# Fitting a minibinder to an ATP-cone surface

How does a binder grip a surface where oily side chains lie among charged ones? This mostly helical site, on an archaeal ATP-cone domain-containing protein, mixes valine, leucine and phenylalanine with lysine, arginine and glutamate. Covering nonpolar groups pays, while burying an unpaired charge costs.

Target sequence: MVKVVKRDGRVEEFIPEKIVVSVLKAGAPVDVARRIARKIECMVMDRENVTAKELTKMILSELRAVNEEWYRNWIVFDMAVKKRRTEEELK

Starting minibinder, 87 residues: MTARERFKRKLRRRARRALRDVPEEERELLIAIGIKLFDYAFPGPLAETPEGERRLDGLAERLVAYLRELAELGPESVRALHRRVMQ

Co-folded model of the target and the binder:
């Protein structure tokens, strides 16, 4: 079964439902989120490992292909929800 | 109360309402699944701005919709998913 290698080197099981939730962040409806998660699962199923960064790139690529607005919303969600602003203000 | 704690309270409240016709055991498993998947997907600190809260609110709504779809798979499927997610 494919494993996910996190940025800190930890190894986790691949759970397609995490992809569903990530796509819901972008504002896409559930059926689109499940379709994208299934497609990505198929793309990686024969791999031994995949990185979290690589999965993020795959998710964004699929989002952009379906709806540019959802791709942009995914990015804006990070800016609006995570504390990136503090780091930008301090640079 | 942190933005993460507020999100989880809203998610639980909305899910309990949206799944009120689902047996309690199954409903609580689905809520636990939703919270765990959120924590896996968004482990870092959350911004406490009005924009961030609005977007988290929309995510909660869509996540509840997803949990409703999972409920339709039936109790065995929900229990199996819960075991996989919680491991």
């Amino acid at each position: 079964m494919v494993k996910v290698v996190k940025r800190d080197g930890r190894v986790e099981e691949f759970i397609p439902e995490k992809i569903v939730v990530s796509v819901l962040k972008a504002g896409a409806p559930v059926d689109v989120a499940r379709r994208i998660a299934r497609k990505i699962e198929c793309m990686v199923m024969d791999r031994e490992n995949v990185t979290a960064k690589e999965l993020t790139k795959m998710i964004l690529s699929e989002l952009r292909a379906v709806n540019e607005e959802w791709y942009r919303n995914w990015i804006v969600f990070d800016m609006a929800v995570k504390k990136r602003r503090t780091e930008e203000e301090l640079k | 109360m942190t933005a993460r704690e507020r999100f989880k309270r809203k998610l639980r409240r909305r899910a309990r309402r949206a799944l009120r016709d689902v047996p309690e055991e199954e409903r609580e498993l689905l809520i636990a699944i939703g919270i765990k998947l959120f924590d896996y997907a968004f482990p870092g600190p959350l911004a406490e701005t009005p924009e961030g809260e609005r977007r988290l609110d929309g995510l909660a709504e869509r996540l509840v919709a997803y949990l409703r779809e999972l409920a339709e798979l039936g109790p065995e499927s929900v229990r199996a998913l819960h075991r996989r997610v919680m491991q």

Every structure and binding outcome here is a computed prediction, with nothing measured experimentally. Each candidate makes swaps in the working design, the best binder so far, and is compared with it.

## R84H

Problem: Binder Arg84, on helix 4, forms a salt bridge with target Glu17. Does R84H improve recognition of the target?

Solution: No, predicted recognition is far worse, and no reliable pose emerges. Histidine, shorter and mostly uncharged, probably cannot sustain the pairing.

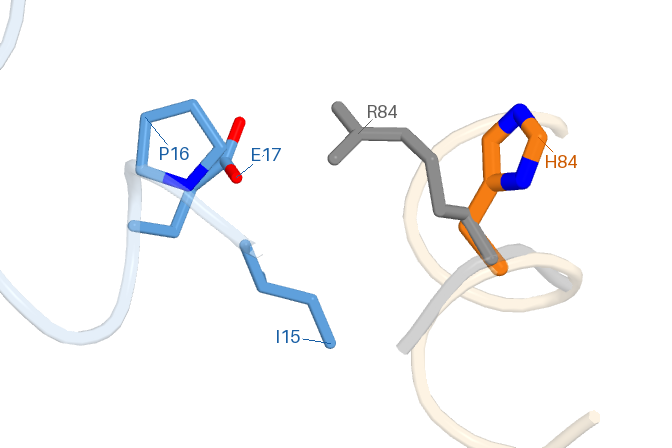
R84H overlaid on the earlier pose near target Glu17, with the old side chain gray, the new orange and target residues blue. Each close-up shows one of several predicted models, with close polar atoms joined by dashes; the discussion ignores those that don't recur across predictions.

## R62H

Problem: Binder Arg62, on helix 3, hydrogen-bonds to the backbone of target Leu24 and rests against Leu24 and Gly27. Does R62H strengthen the hold?

Solution: No, modelled binding is far weaker, without a dependable pose. Reaching that backbone may take arginine's long, flexible side chain.

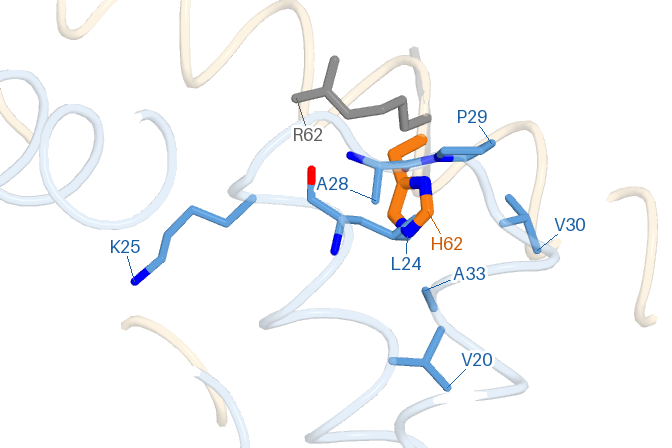
R62H overlaid on the earlier pose near target Leu24 and Ala28.

## R84Y

Problem: Return to binder Arg84 and its target partner, Glu17. Does R84Y weaken or strengthen binding?

Solution: It greatly weakens predicted binding and leaves the placement uncertain. Tyrosine is longer than histidine but also neutral, which suggests that charge matters here.

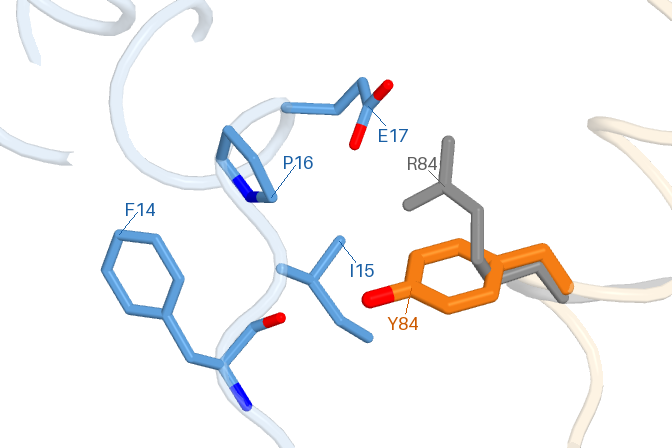
R84Y overlaid on the earlier pose near target Pro16 and Glu17.

## Y66A

Problem: Binder Tyr66, on helix 3, covers target Val20, Leu24, Val30 and Arg34. Before going on, tell me: does Y66A hurt binding?

Solution: Yes, predicted binding suffers badly, and no convincing pose remains. Alanine's methyl group probably leaves this largely nonpolar patch uncovered.

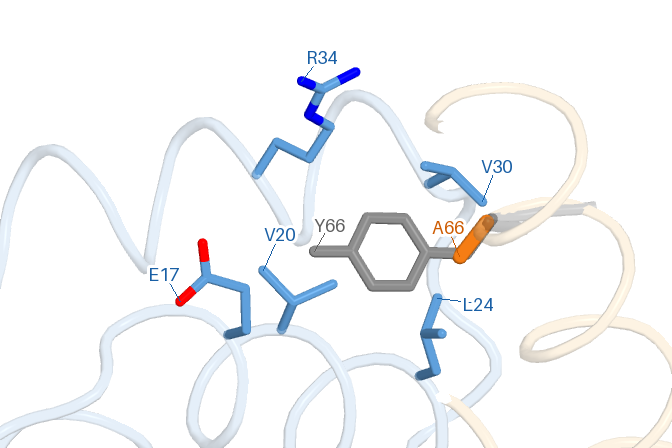
Y66A overlaid on the earlier pose near target Val20, Leu24 and Val30.

## R55K

Problem: Binder Arg55, on helix 3, lies against target Val76 and Phe77. Should we consider R55K a downgrade?

Solution: No, it is a predicted upgrade and joins the working design. Lys55 keeps the positive charge and meets target Phe77 and Val81. Its carbon chain may suit this nonpolar patch better than arginine's broad, polar tip.

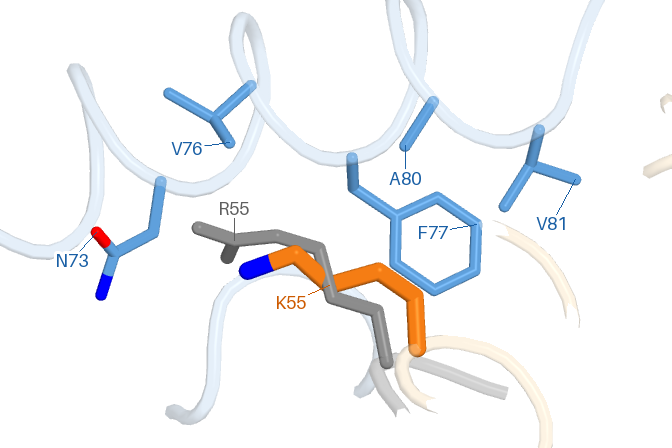
R55K beside target Val76, Phe77 and Val81.

## T49S+K55F

Problem: Binder loop residue Thr49 grazes target Ala80, while binder Lys55 contacts target Phe77 and Val81. Does T49S+K55F do anything to binding at all?

Solution: Not really; the prediction is about level, so neither swap is kept. Ser49 hydrogen-bonds to the target's Ala80 backbone, Phe55 meets target Val76 and Phe77, and binder Tyr66 picks up target Val21. One nonpolar contact may be replacing another, though the swaps could also offset each other.

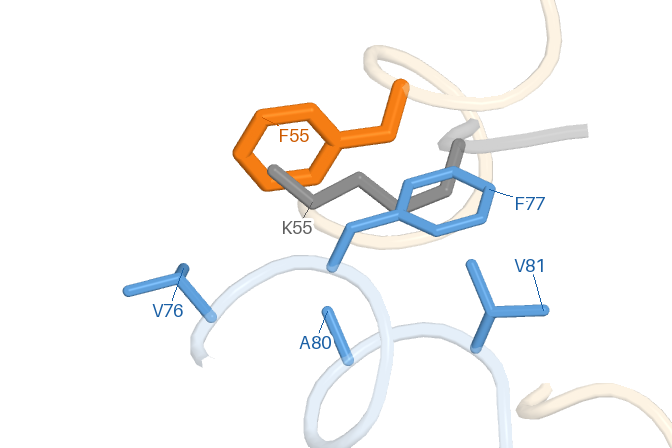
K55F beside target Val76, Phe77 and Val81.

## Y66E

Problem: Binder Tyr66 spans the target patch from Val20 to Arg34. Does Y66E improve recognition?

Solution: No, computed recognition falls sharply, with no trustworthy pose. Although target Arg34 is nearby, a carboxylate is probably costly to bury among valines and leucine.

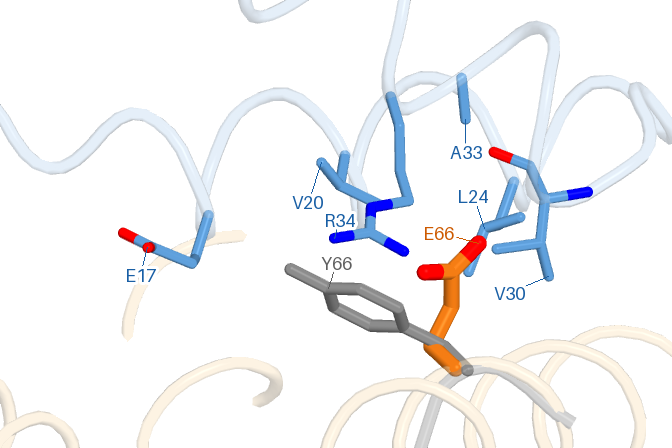
Y66E overlaid on the earlier pose near target Val20, Leu24 and Arg34.

## R62Y+Y66W

Problem: Binder Arg62 and Tyr66 both touch target Leu24, with Arg62 also bonding to its backbone. Does R62Y+Y66W strengthen the hold?

Solution: No, predicted binding is far weaker, and the pose differs. Tyr62 contacts target Lys18 and Val21 and hydrogen-bonds to Ser22, while Trp66 meets target Lys25. The rings may not fit the original arrangement, but neither can be blamed alone.

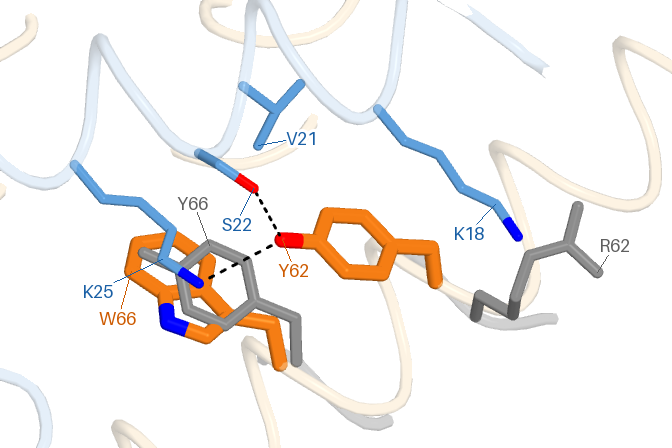
R62Y+Y66W near target Lys18, Ser22 and Lys25, with the old binder overlaid on the new pose.

## A41S+R84E

Problem: Binder Ala41, on helix 2, brushes target Val21 and Ser22, and binder Arg84 pairs with target Glu17. Does A41S+R84E weaken or strengthen binding?

Solution: It severely weakens modelled binding, leaving no settled pose. Repulsion between Glu84 and target Glu17 is plausible, though serine's share is unknown.

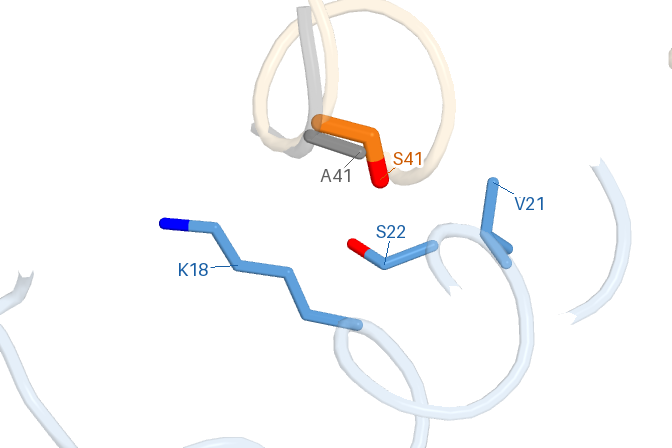
A41S overlaid on the earlier pose near target Val21 and Ser22.

## Y66M

Problem: Consider again the binder's Tyr66 ring over target Val20, Leu24, Val30 and Arg34. Make your call: does Y66M hurt binding?

Solution: No, it is predicted to be essentially neutral, and Tyr66 stays. Met66 touches target Glu17, Val20, Val21, Leu24 and Val30, suggesting that nonpolar bulk can stand in for the ring. Binder Phe42, Lys55 and Leu63 gain contacts, perhaps offsetting the loss of binder Arg84's salt bridge.

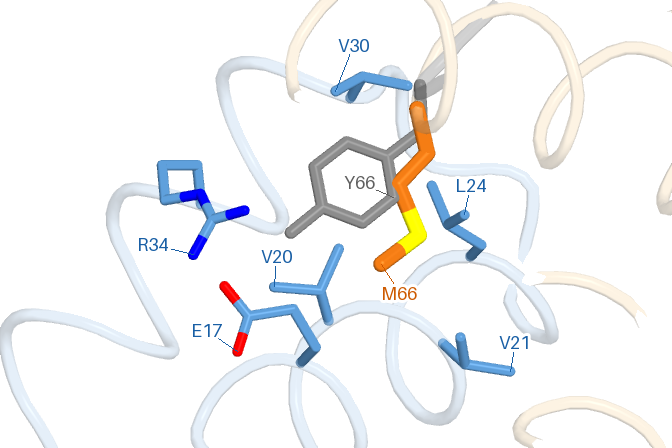
Y66M beside target Val20, Val21, Leu24 and Val30.

## Y40L

Problem: Binder Tyr40, on helix 2, leans on target Lys18. Should Y40L count as a downgrade?

Solution: No, it is a large predicted upgrade and is carried forward alongside R55K. Leu40 still touches target Lys18 and adds a backbone hydrogen bond to it. The smaller side chain may let the helix settle closer.

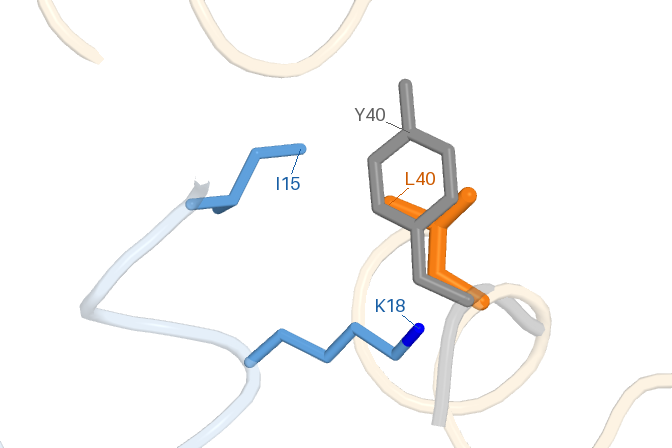
Y40L beside target Ile15 and Lys18.

## G52M+Y66M

Problem: On helix 3, binder Gly52 scarcely reaches target Ala80 and Val81, while binder Tyr66 covers the patch around target Leu24. Does G52M+Y66M affect binding at all?

Solution: Yes, predicted binding is much weaker, with no credible pose. Y66M alone is neutral in an earlier background, so crowding by Met52 is the likelier cause, though unproven.

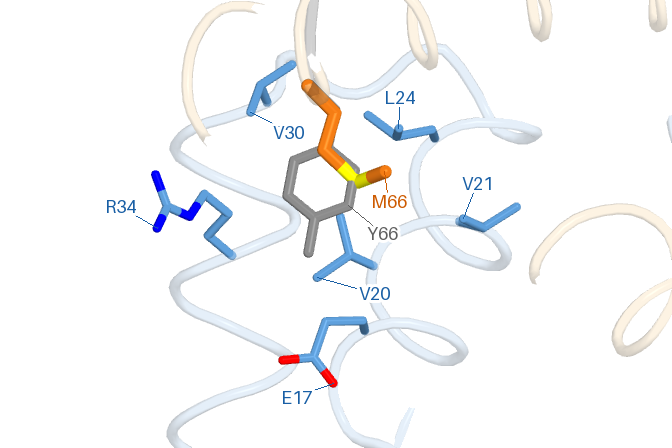
Y66M overlaid on the earlier pose near target Val20, Leu24 and Val30.

## A41D

Problem: Binder Ala41 now lightly touches target Lys18, Val21 and Ser22. Does A41D improve recognition?

Solution: No, modelled recognition worsens and the pose shifts. Asp41 makes a salt bridge with target Arg85, a backbone hydrogen bond to Lys25 and a contact with Val81. However, binder Leu40 loses its hydrogen bond, binder Phe42 leaves target Lys25 and Phe77, and binder Arg4 approaches the like charge of target Arg84. These costs apparently outweigh the gains.

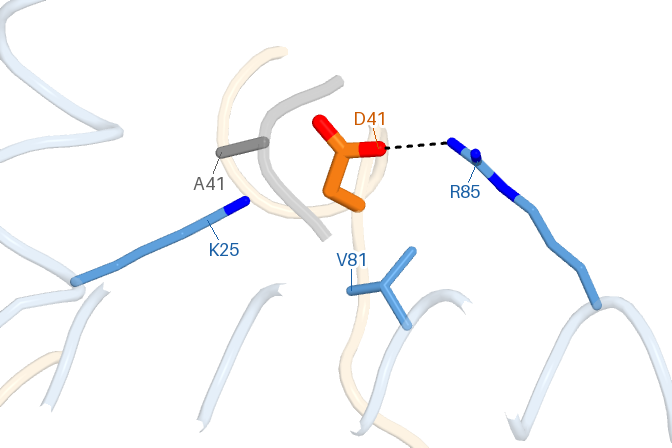
A41D near target Lys25, Val81 and Arg85, with the old binder overlaid on the new pose.

## P45F+G52A

Problem: Binder loop residue Pro45 skims target Val81 and Lys82, and binder Gly52 skims target Ala80 and Val81. Does P45F+G52A strengthen the hold?

Solution: Yes, predicted binding strengthens, and both swaps enter the working design. Phe45 lies against target Lys83 and Ala52 against target Val81. Binder Ala47 and Lys55 also gain target Lys83 and Ala80, respectively. The ring may cover lysine's carbon chain while alanine fills a gap and steadies the helix, but the credit cannot be divided.

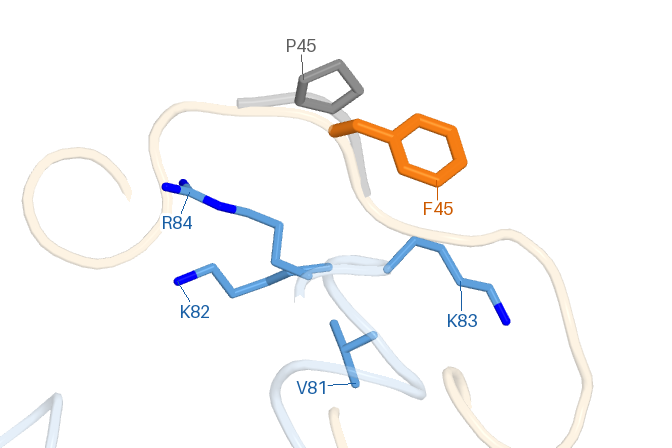
P45F beside target Val81, Lys82 and Lys83.

## L59Y+L70E

Problem: On helix 3, binder Leu59 nestles among target Leu24, Lys25 and Phe77, while binder Leu70 just reaches target Arg34. Does L59Y+L70E weaken or strengthen binding?

Solution: It greatly weakens computed binding. Tyr59 keeps those neighbours and hydrogen-bonds to the target's Val21 backbone, and Glu70 forms a salt bridge with target Arg34. Yet binder Phe45 and Arg62 lose their packing against target Lys83 and Leu24, respectively. The new polar bonds may not repay a disturbed fit.

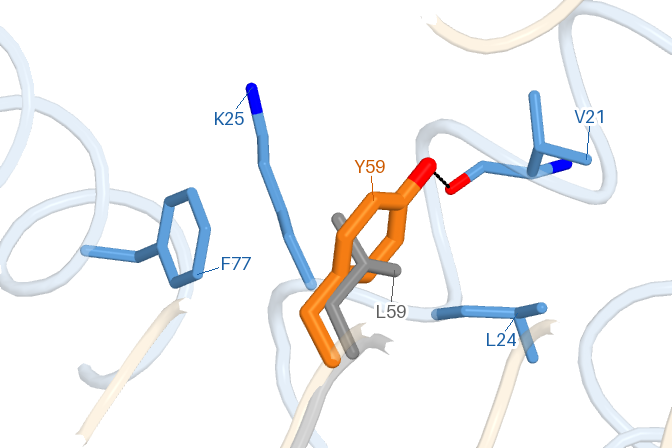
L59Y beside target Val21, Leu24, Lys25 and Phe77.

## R84M

Problem: Binder Arg84 still pairs with target Glu17. Tell me, does R84M hurt binding?

Solution: Yes, predicted binding suffers heavily, and the binder cannot be placed reliably. Methionine is long and flexible but neutral, again pointing to charge.

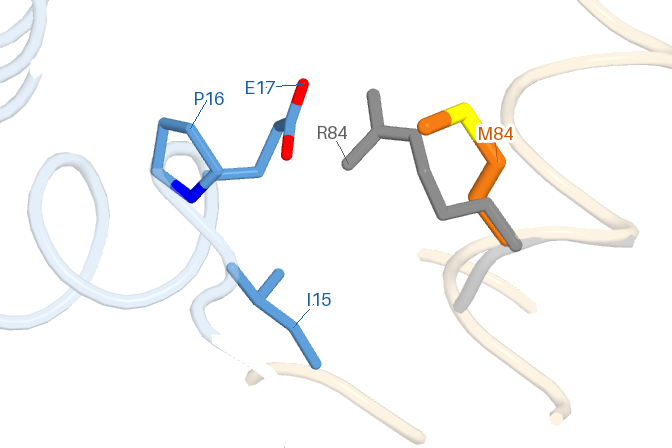
R84M overlaid on the earlier pose near target Pro16 and Glu17.

## R62M+A65S

Problem: Binder Arg62 bonds to the target's Leu24 backbone, and Ala65, on the same binder helix, grazes target Val30. Should we call R62M+A65S a downgrade?

Solution: Yes, a predicted downgrade. In a different pose, Met62 meets target Lys18, Val21 and Ser22, and Ser65 finds no lasting partner. Methionine's inability to donate arginine's hydrogen bond may explain the move, although serine could contribute.

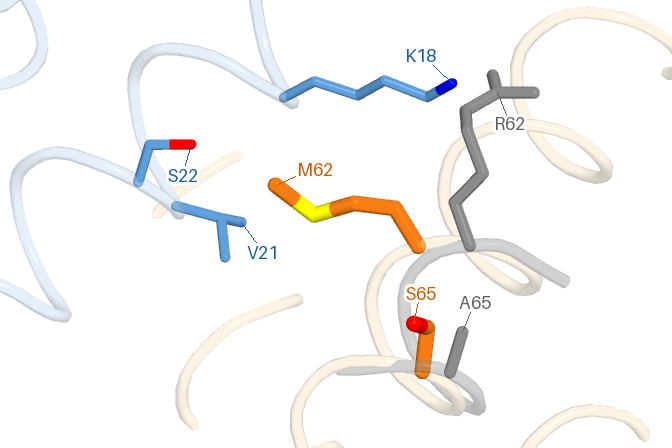
R62M+A65S near target Lys18, Val21 and Ser22, with the old binder overlaid on the new pose.

## L56Y

Problem: Binder Leu56, on helix 3, presses against target Val81. Does L56Y do anything to binding?

Solution: Yes, it sharply weakens predicted binding. Tyr56 only brushes target Phe77. Despite new contacts from binder Leu37, Ala41 and Arg62, binder Phe45 and Ala47 lose target Lys83, and Ala47 loses its backbone bond to target Val81. The larger ring probably pries this loop away.

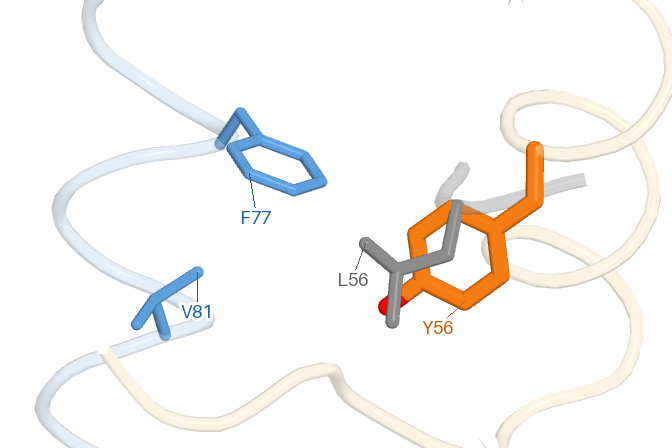
L56Y beside target Phe77 and Val81.

## Y40L+P45F+G52A+R55K

The best design carries these four swaps. It has a confidently modelled interface and is predicted to bind far better than the start.

Final sequence: MTARERFKRKLRRRARRALRDVPEEERELLIAIGIKLFDLAFPGFLAETPEAERKLDGLAERLVAYLRELAELGPESVRALHRRVMQ

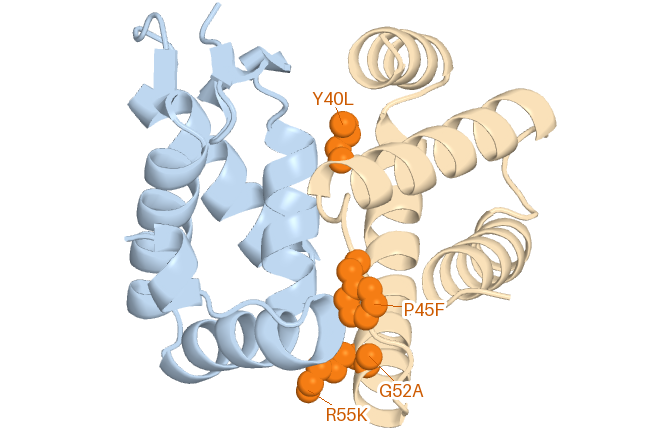
The final complex, with the target pale blue, the binder pale orange and side chains that differ from the start as orange spheres.

So what does this target want? The predictions favor arginine at binder positions 62 and 84, facing the target's Leu24 backbone and Glu17, respectively. Position 66 needs a large, mostly nonpolar side chain over target Val20, Leu24 and Val30: tyrosine serves, as does methionine in one background, while alanine and glutamate fare poorly. Beside target Lys18, leucine is strongly preferred to tyrosine at position 40.

Along the target stretch from Phe77 to Lys83, the predictions favor a snug fit: lysine over arginine at binder position 55, leucines at 56 and 59, and Phe45 together with Ala52, with the binder's Ala47 backbone bonded to target Val81. They disfavor aspartate at 41, tyrosine at 56, and the tested combinations that put large side chains at 52 or 59. An added salt bridge or hydrogen bond appears to be a poor trade when it displaces existing packing.